Side-chain swaps in a nanobody against a plasmid stabilization system protein

The target is a plasmid stabilization system protein from Methanococcaceae.

Target sequence: MKKIRVILSPDAFDVYNYLKNNLNYKQNNSLFNAINDKVKILKSNVHYGDAISKRLIPKEYINNYGISNLFRVELPQFWRMLYTITNYGINIIVVILDILDHKKYNKKFGYKTK

Starting nanobody, numbered sequentially along the chain: EVQLLESGGGEVQPGGSLRLSCAASGFTFSGDWMHWYRQAPGKQREWVSTILFTGATLYAESVKGRFTISRDNAKNTLYLQMSSLRAEDTAVYYCAREDEDEFPSLVWGQGTLVTVKP

Modelled complex:
Amino acid sequence: MKKIRVILSPDAFDVYNYLKNNLNYKQNNSLFNAINDKVKILKSNVHYGDAISKRLIPKEYINNYGISNLFRVELPQFWRMLYTITNYGINIIVVILDILDHKKYNKKFGYKTK
Amino acid sequence: EVQLLESGGGEVQPGGSLRLSCAASGFTFSGDWMHWYRQAPGKQREWVSTILFTGATLYAESVKGRFTISRDNAKNTLYLQMSSLRAEDTAVYYCAREDEDEFPSLVWGQGTLVTVKP
């Protein structure tokens, strides 16, 4: 049977751990809980997020990770979680590539990179 | 059950080279992301490099162009080739993998010490 694994990129791992270690702030607590809830959903429905058109996938993701798809999940306070779906053997792998606030998200997608 | 054992550390002069190895057992090595982290005395553990199961590689900015991560799936061994070593590279180097049972957590080896003489 196919198994769904969810893994974090190094950048996403750093954000996740920062939140986990700073839960005494309401904003961080809300984000941390939302991320965990969305991961539970992804473990049963990998297509939960909004698909990002291939033409709009930031080149850095393609260059660094070799992805062919990208999905977006909305989080509280205008944060976004970005993930890709890939296969390895019988496993389906959800790789969370970034967890970004609104400013970092806009920068990643080139709204202000020119 | 998962075991990671680093080796290949030692003392080296600035500009020198070392190759670290990480022997892995207890999981399907070829199907996993593998990482190198390091911890300098008095500092927090920091990410160094990652190799994806696709073979793609990622590096911290401080080591790009000097370090090369690789793996040999037949030997279940992860490598870190370090060159152009600097005093600031002195640290205990750890290999790590994703803990499948406690998302998101990493399983660590015991580490190998790299000392670059001042």

Every structure and outcome here is a computer prediction rather than a laboratory measurement.

The first trial is G31L, and in the modelled complex this variant binds about as favorably as the starting design. The glycine, in CDR1, only grazes target R5 and Y88. Leucine rests against Y88, but the neighboring binder residue S30 loses a hydrogen bond to that same tyrosine. The gain and the loss may cancel, and the starting sequence remains the working design.

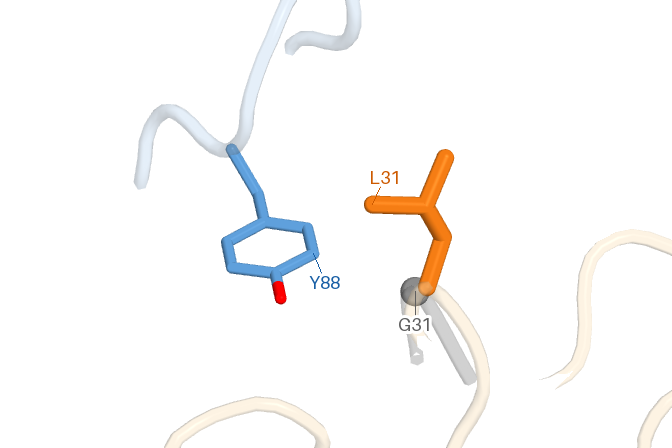
G31L beside target Y88, with the old side chain in gray, the new one in orange and the target in blue. Each close-up shows one of several predicted models, with close polar atoms joined by dashes; the text goes by what most predictions agree on, which may be fewer bonds.

The predicted verdict on P104G is greatly improved binding. In CDR3, the proline lies against target L8 and Y16, whereas glycine gives up that packing and makes a backbone hydrogen bond to target N17. Nearby, binder E102 gains a salt bridge with target K20, while binder E100 comes away from target R5. Proline restricts the backbone and has no amide hydrogen to donate, so glycine plausibly frees the loop to settle into a better fit. P104G enters the working design.

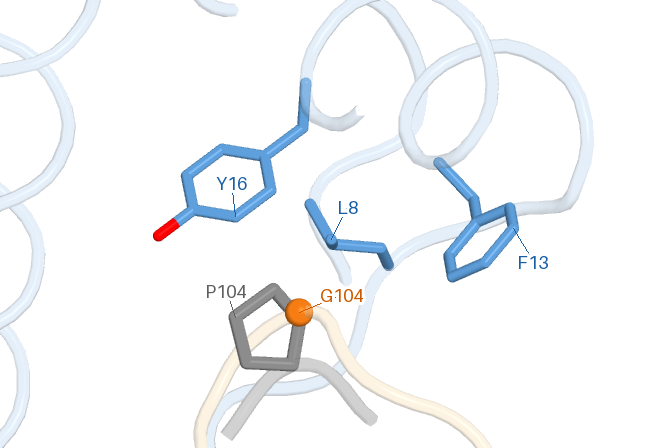
P104G with target L8, F13 and Y16.

With T50P+F103L, the nanobody is expected to bind the target less well. In CDR2, proline turns a glancing contact with target P10 into a firmer one. In CDR3, leucine keeps the phenylalanine's contacts with target V6, L8, Y16 and V39 but no longer reaches I96. New contacts from binder W33, A56 and E98 do not rescue the pair. A less completely filled hydrophobic pocket could be responsible, as could backbone strain from the proline, and neither swap is kept.

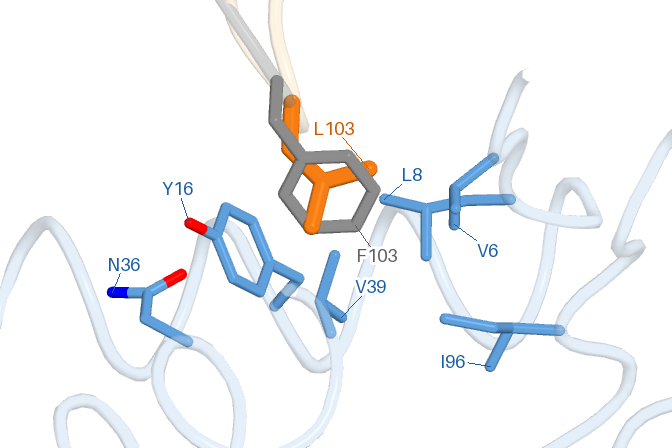
F103L among target V6, L8, Y16, N36, V39 and I96.

When introduced into the working design, L52W impairs predicted binding. This CDR2 leucine sits against target Y65, and tryptophan holds that contact while extending to target V95. The contacts alone do not explain the decline, though the large indole may be awkward to accommodate here. Leucine stays.

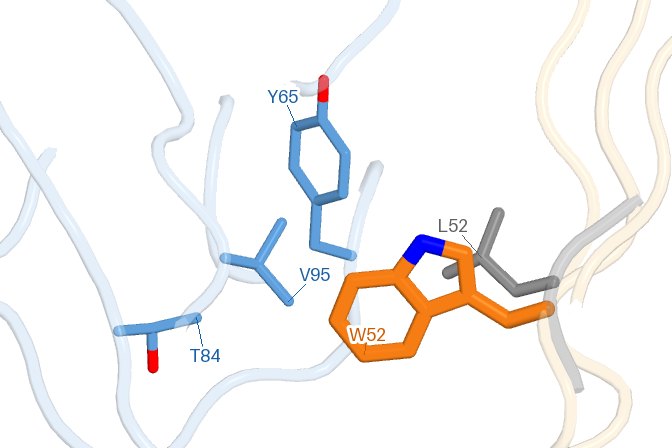
L52W near target Y65, T84 and V95.

As for L58F, it is predicted to bind far more loosely. The CDR2 side chain meets target N64 and Y65 whether it is leucine or phenylalanine, but with the ring in place, binder W33 and L52 both lose their hold on Y65. The likely reading is that the rigid ring disrupts a cluster of side chains fitted around that tyrosine. A swap can preserve its own contacts and still cost its neighbors theirs, and this one is dropped.

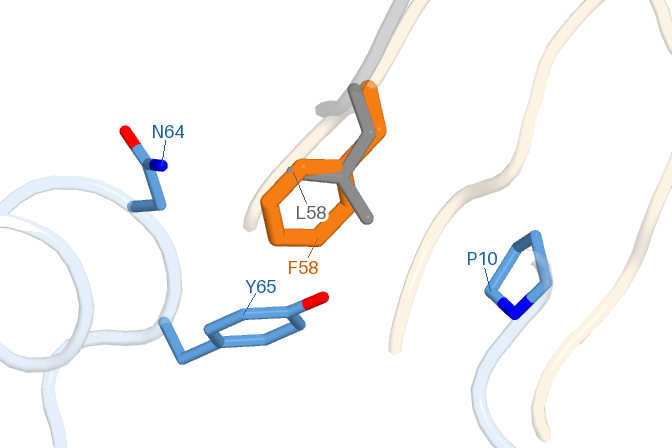
L58F with target P10, N64 and Y65.

From what the model says, E98D+F103Y likely enhances binding. Both swaps are in CDR3. The shorter aspartate keeps the glutamate's contact with target I7 and adds a backbone hydrogen bond to target R5. Tyrosine stays among target V6, L8, Y16 and V39, trades I96 for K43, and forms a hydrogen bond to N36. Binder L58 also picks up target P10. Either new polar contact could help, but the trial cannot separate them, and both swaps join the working design.

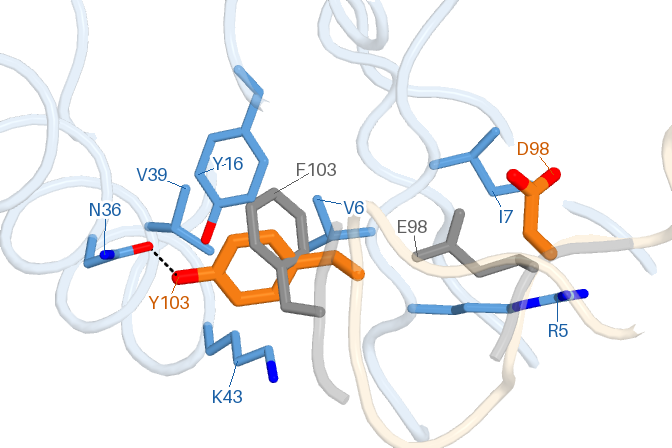
E98D+F103Y with target R5, V6, I7, Y16, N36, V39 and K43.

In the modelled complex, the F53P variant binds less favorably than the working design. The CDR2 phenylalanine leans on target Y88 and I93, while proline finds no lasting partner. Binder G31 gains a backbone hydrogen bond to target Y88, and binder Y103 slips off target K43. Uncovering the hydrophobic patch probably matters, and proline may also distort the loop, so F53 is retained.

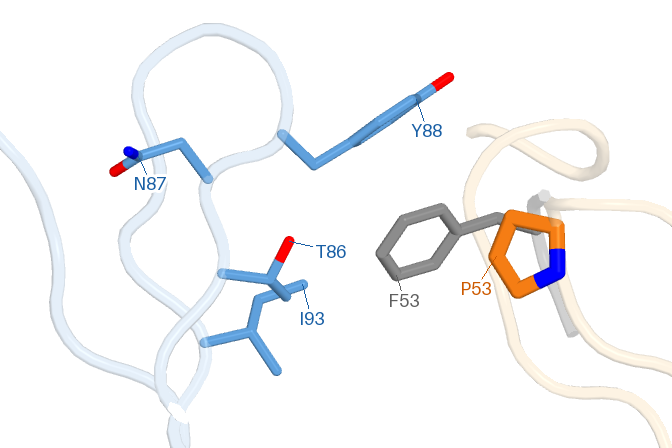
F53P opposite target T86, N87, Y88 and I93.

The computed verdict on A56R+Y103F is improved binding. Alanine in CDR2 hardly reaches target N64, whereas the long arginine lies along target Y65 and G66 and hydrogen bonds to the backbone of N63. Restoring phenylalanine at 103 gives up the bond to target N36 and recovers I96. Binder D98 exchanges its backbone hydrogen bond to target R5 for a salt bridge, binder E100 settles against R5, and binder L58 leaves target P10. The arginine's reach is an attractive explanation, although it is not tested alone. Both swaps are carried forward.

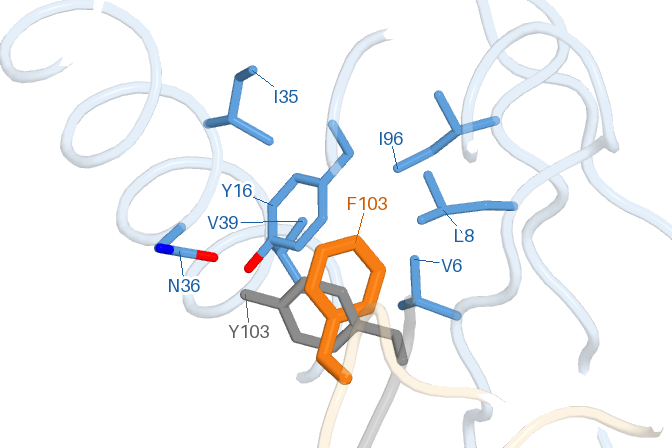
Y103F among target V6, L8, Y16, I35, N36, V39 and I96.

With G31R+W33F, the prediction is weaker binding. Both positions are in CDR1, where arginine makes fuller contact with target Y88 than glycine does. Tryptophan at 33 spans target I7, S9, Y65 and V95, but the smaller phenylalanine covers only I7 and V95. That lost coverage seems the likelier cause, though the arginine may contribute, and the pair is set aside.

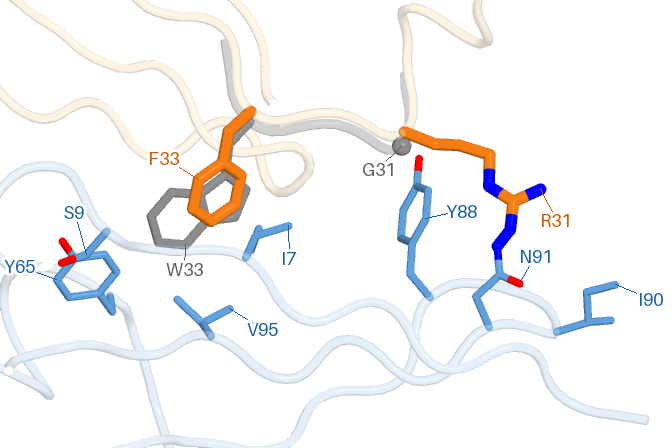
G31R+W33F with target I7, S9, Y65, Y88, I90, N91 and V95.

Placed in the working design, E100Y has essentially no effect on predicted binding. The CDR3 glutamate forms a salt bridge with target K3 and lies against R5, while tyrosine contacts R5 and I7. Binder D98 loses its salt bridge with target R5, but binder R97 also no longer holds its positive charge close to that arginine. Favorable and unfavorable changes appear to balance, and E100 stays.

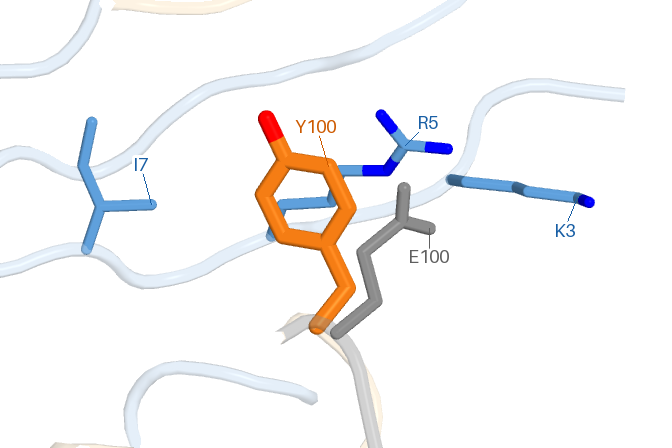
E100Y beside target K3, R5 and I7.

As for E102Q, it is expected to bind about as tightly as the working design. Replacing the CDR3 carboxylate with a neutral amide reduces the salt bridge with target K20 to a passing touch. That ion pair apparently contributes little, perhaps because water competes well for both charges. The swap is not adopted.

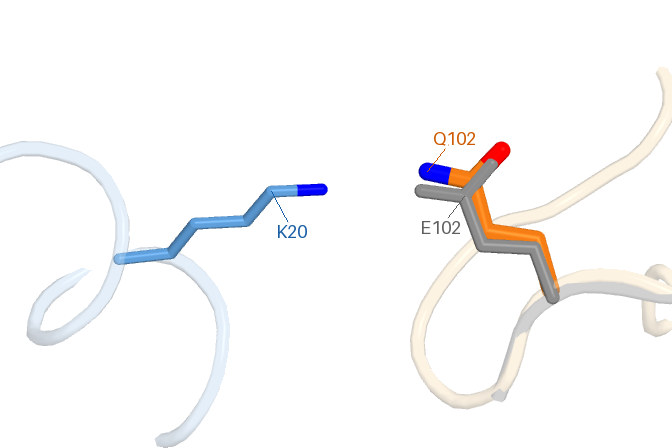
E102Q next to target K20.

According to the model, R56N+G104L likely diminishes binding. Asparagine in CDR2 hydrogen bonds to the target backbone at N64 instead of N63, and lacks the arginine's contact with Y65 and G66. In CDR3, glycine by now only skims target L8, F13 and Y16, while leucine presses against L8, Y16 and V39. Binder F103 shifts from target V6 and L8 toward N36 and K40, and binder E102 loses its salt bridge. The leucine seems to compete with F103 for its pocket, although either swap could carry the cost. Neither is kept.

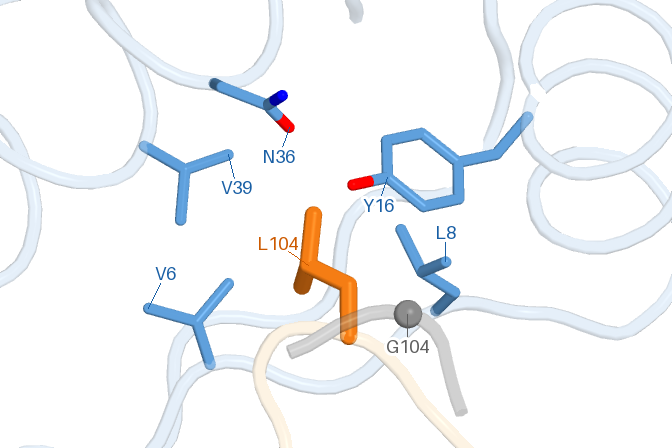
G104L among target V6, L8, Y16, N36 and V39.

In the computed complex, the S30T variant binds about as favorably as the working design. Threonine preserves the CDR1 serine's hydroxyl and its hydrogen bond to target Y88, and adds a backbone hydrogen bond to the same residue. Elsewhere, binder E100 loses its salt bridge with target K3. Either small hydroxyl side chain seems to suit the position, and serine remains.

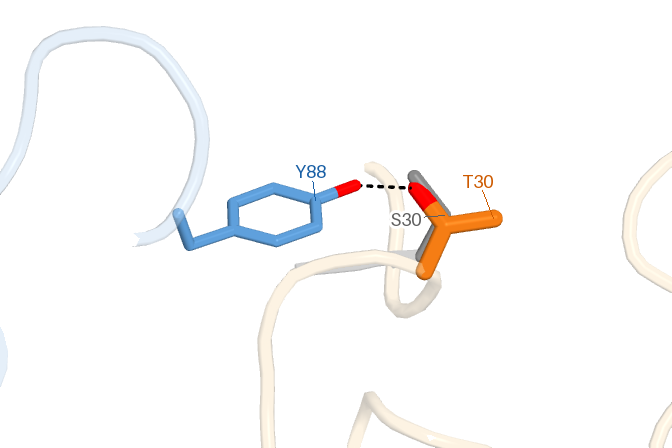
S30T beside target Y88.

The predicted verdict on S30R+L58I is essentially unchanged binding. Arginine in CDR1 replaces the serine's hydrogen bond to target Y88 with packing against it. In CDR2, isoleucine meets target N64 and Y65 just as leucine does, and binder H35 gains contact with target P10. Unlike phenylalanine, isoleucine leaves the neighboring contacts with Y65 intact, which suggests that position 58 suits an aliphatic side chain of this size. The working design is left as it is.

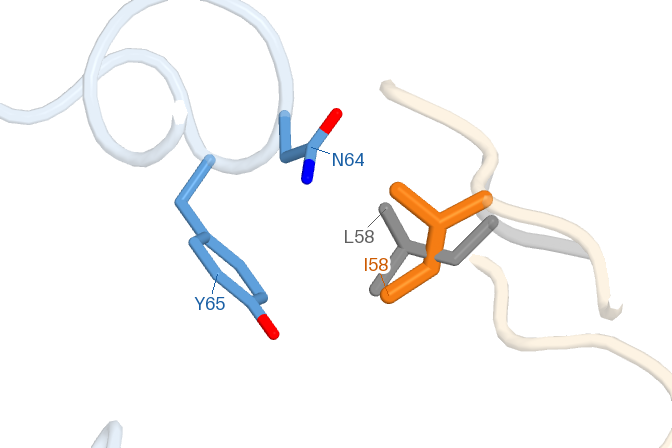
L58I with target N64 and Y65.

With F53L, the nanobody is expected to bind about the same. The CDR2 phenylalanine rests on target T86, Y88 and I93, which leucine only brushes, and binder H35 again picks up target P10. Set beside the proline result, this suggests that an aromatic ring is dispensable if the replacement still reaches the patch and leaves the backbone unconstrained. F53 stays in place.

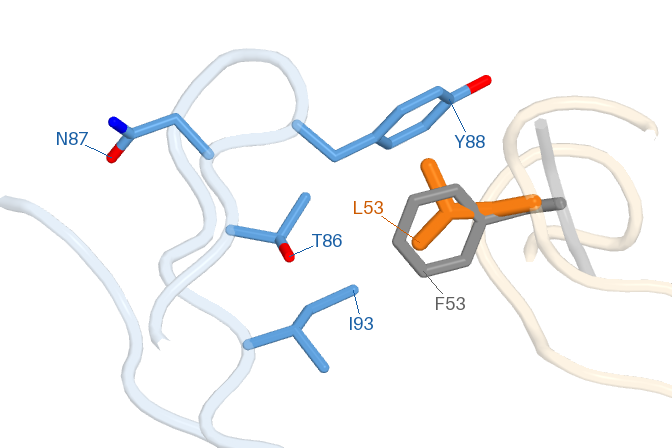
F53L opposite target T86, N87, Y88 and I93.

When introduced together, R56G+E100D impair predicted binding. Glycine in CDR2 forfeits the arginine's hydrogen bond to target N63 and its contacts with Y65 and G66, with nothing stable in return. In CDR3, the salt bridge from position 100 moves from target K3 to R5, while binder D98 loses its own bridge to R5. The decline fits a useful role for R56, but the rearranged charges may share the blame. The pair is discarded.

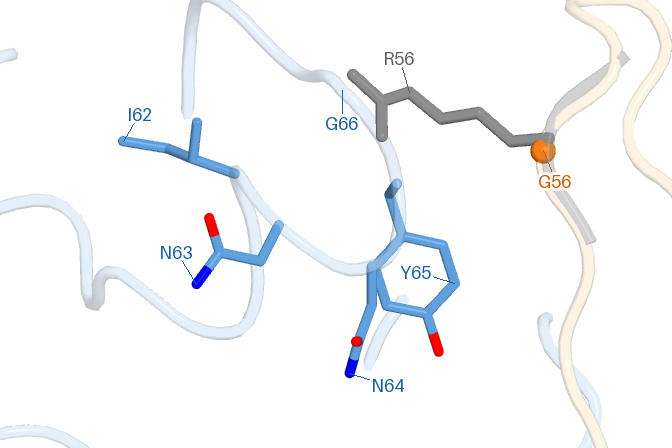
R56G alongside target I62, N63, N64, Y65 and G66.

As for R97W+G104I, this CDR3 pair is predicted to bind far more loosely. Tryptophan removes a positive charge from the vicinity of target R5 but makes no consistent contact of its own. Isoleucine, in place of the lightly touching glycine, lodges against target L8, Y16 and V39. Binder F103 loses target V6 and gains N36, and the salt bridges from binder D98 and E102 both disappear. The resemblance to the G104L variant points to crowding at 104, though the tryptophan could also reshape the loop. Neither swap is carried forward.

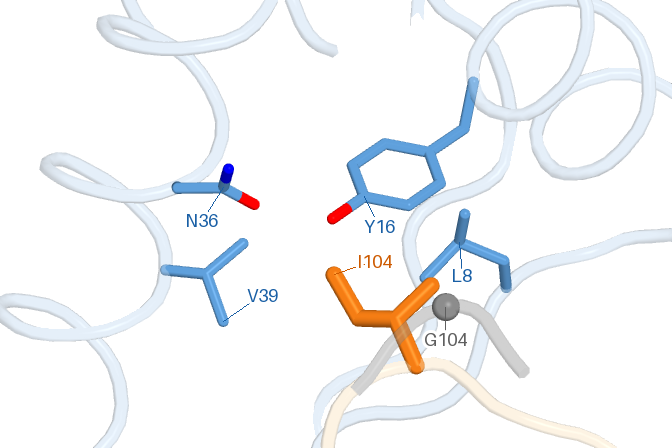
G104I among target L8, Y16, N36 and V39.

The best design overall is the one reached in the A56R+Y103F trial. Because position 103 has returned to phenylalanine, it differs from the start by A56R+E98D+P104G. It is predicted to bind far better than the starting nanobody, and its interface is modelled with confidence.

Final nanobody: EVQLLESGGGEVQPGGSLRLSCAASGFTFSGDWMHWYRQAPGKQREWVSTILFTGRTLYAESVKGRFTISRDNAKNTLYLQMSSLRAEDTAVYYCARDDEDEFGSLVWGQGTLVTVKP

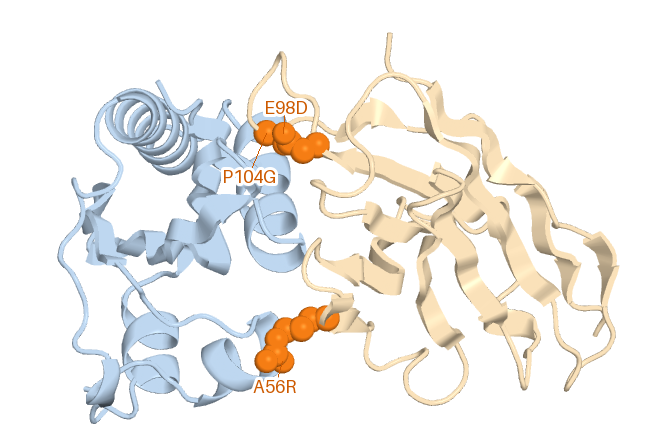
The whole final complex, with the target in pale blue, the binder in pale orange and the side chains that differ from the start as orange spheres.

The predictions favor a binder whose CDR3 seats an aromatic ring at 103 in the hydrophobic pocket around target V6, L8, Y16 and V39. Phenylalanine and tyrosine each appear there in an improved design. Glycine at 104 is the best-supported preference, since it gives a large predicted gain over proline on its own. Acidic binder residues at 32, 98 and 100 complement target R5 and K3, although individual salt bridges, including that from binder E102 to target K20, can go with little predicted cost.

Around target Y65, the predictions favor tryptophan at binder position 33, leucine at 52, leucine or isoleucine at 58, and an arginine at 56 that reaches the target backbone. The evidence for 33 and 56 comes only from paired swaps. The edge near target Y88 is more forgiving, accepting phenylalanine or leucine at binder position 53 and some variety at 30 and 31.

The changes to avoid, on these predictions, are large rings at binder positions 52 and 58, proline at 53 or 104, and probably bulky side chains at 104 or smaller ones at 33, 56 and 103. Against this target, added bulk is expected to do particular harm where it displaces neighbors that already fit.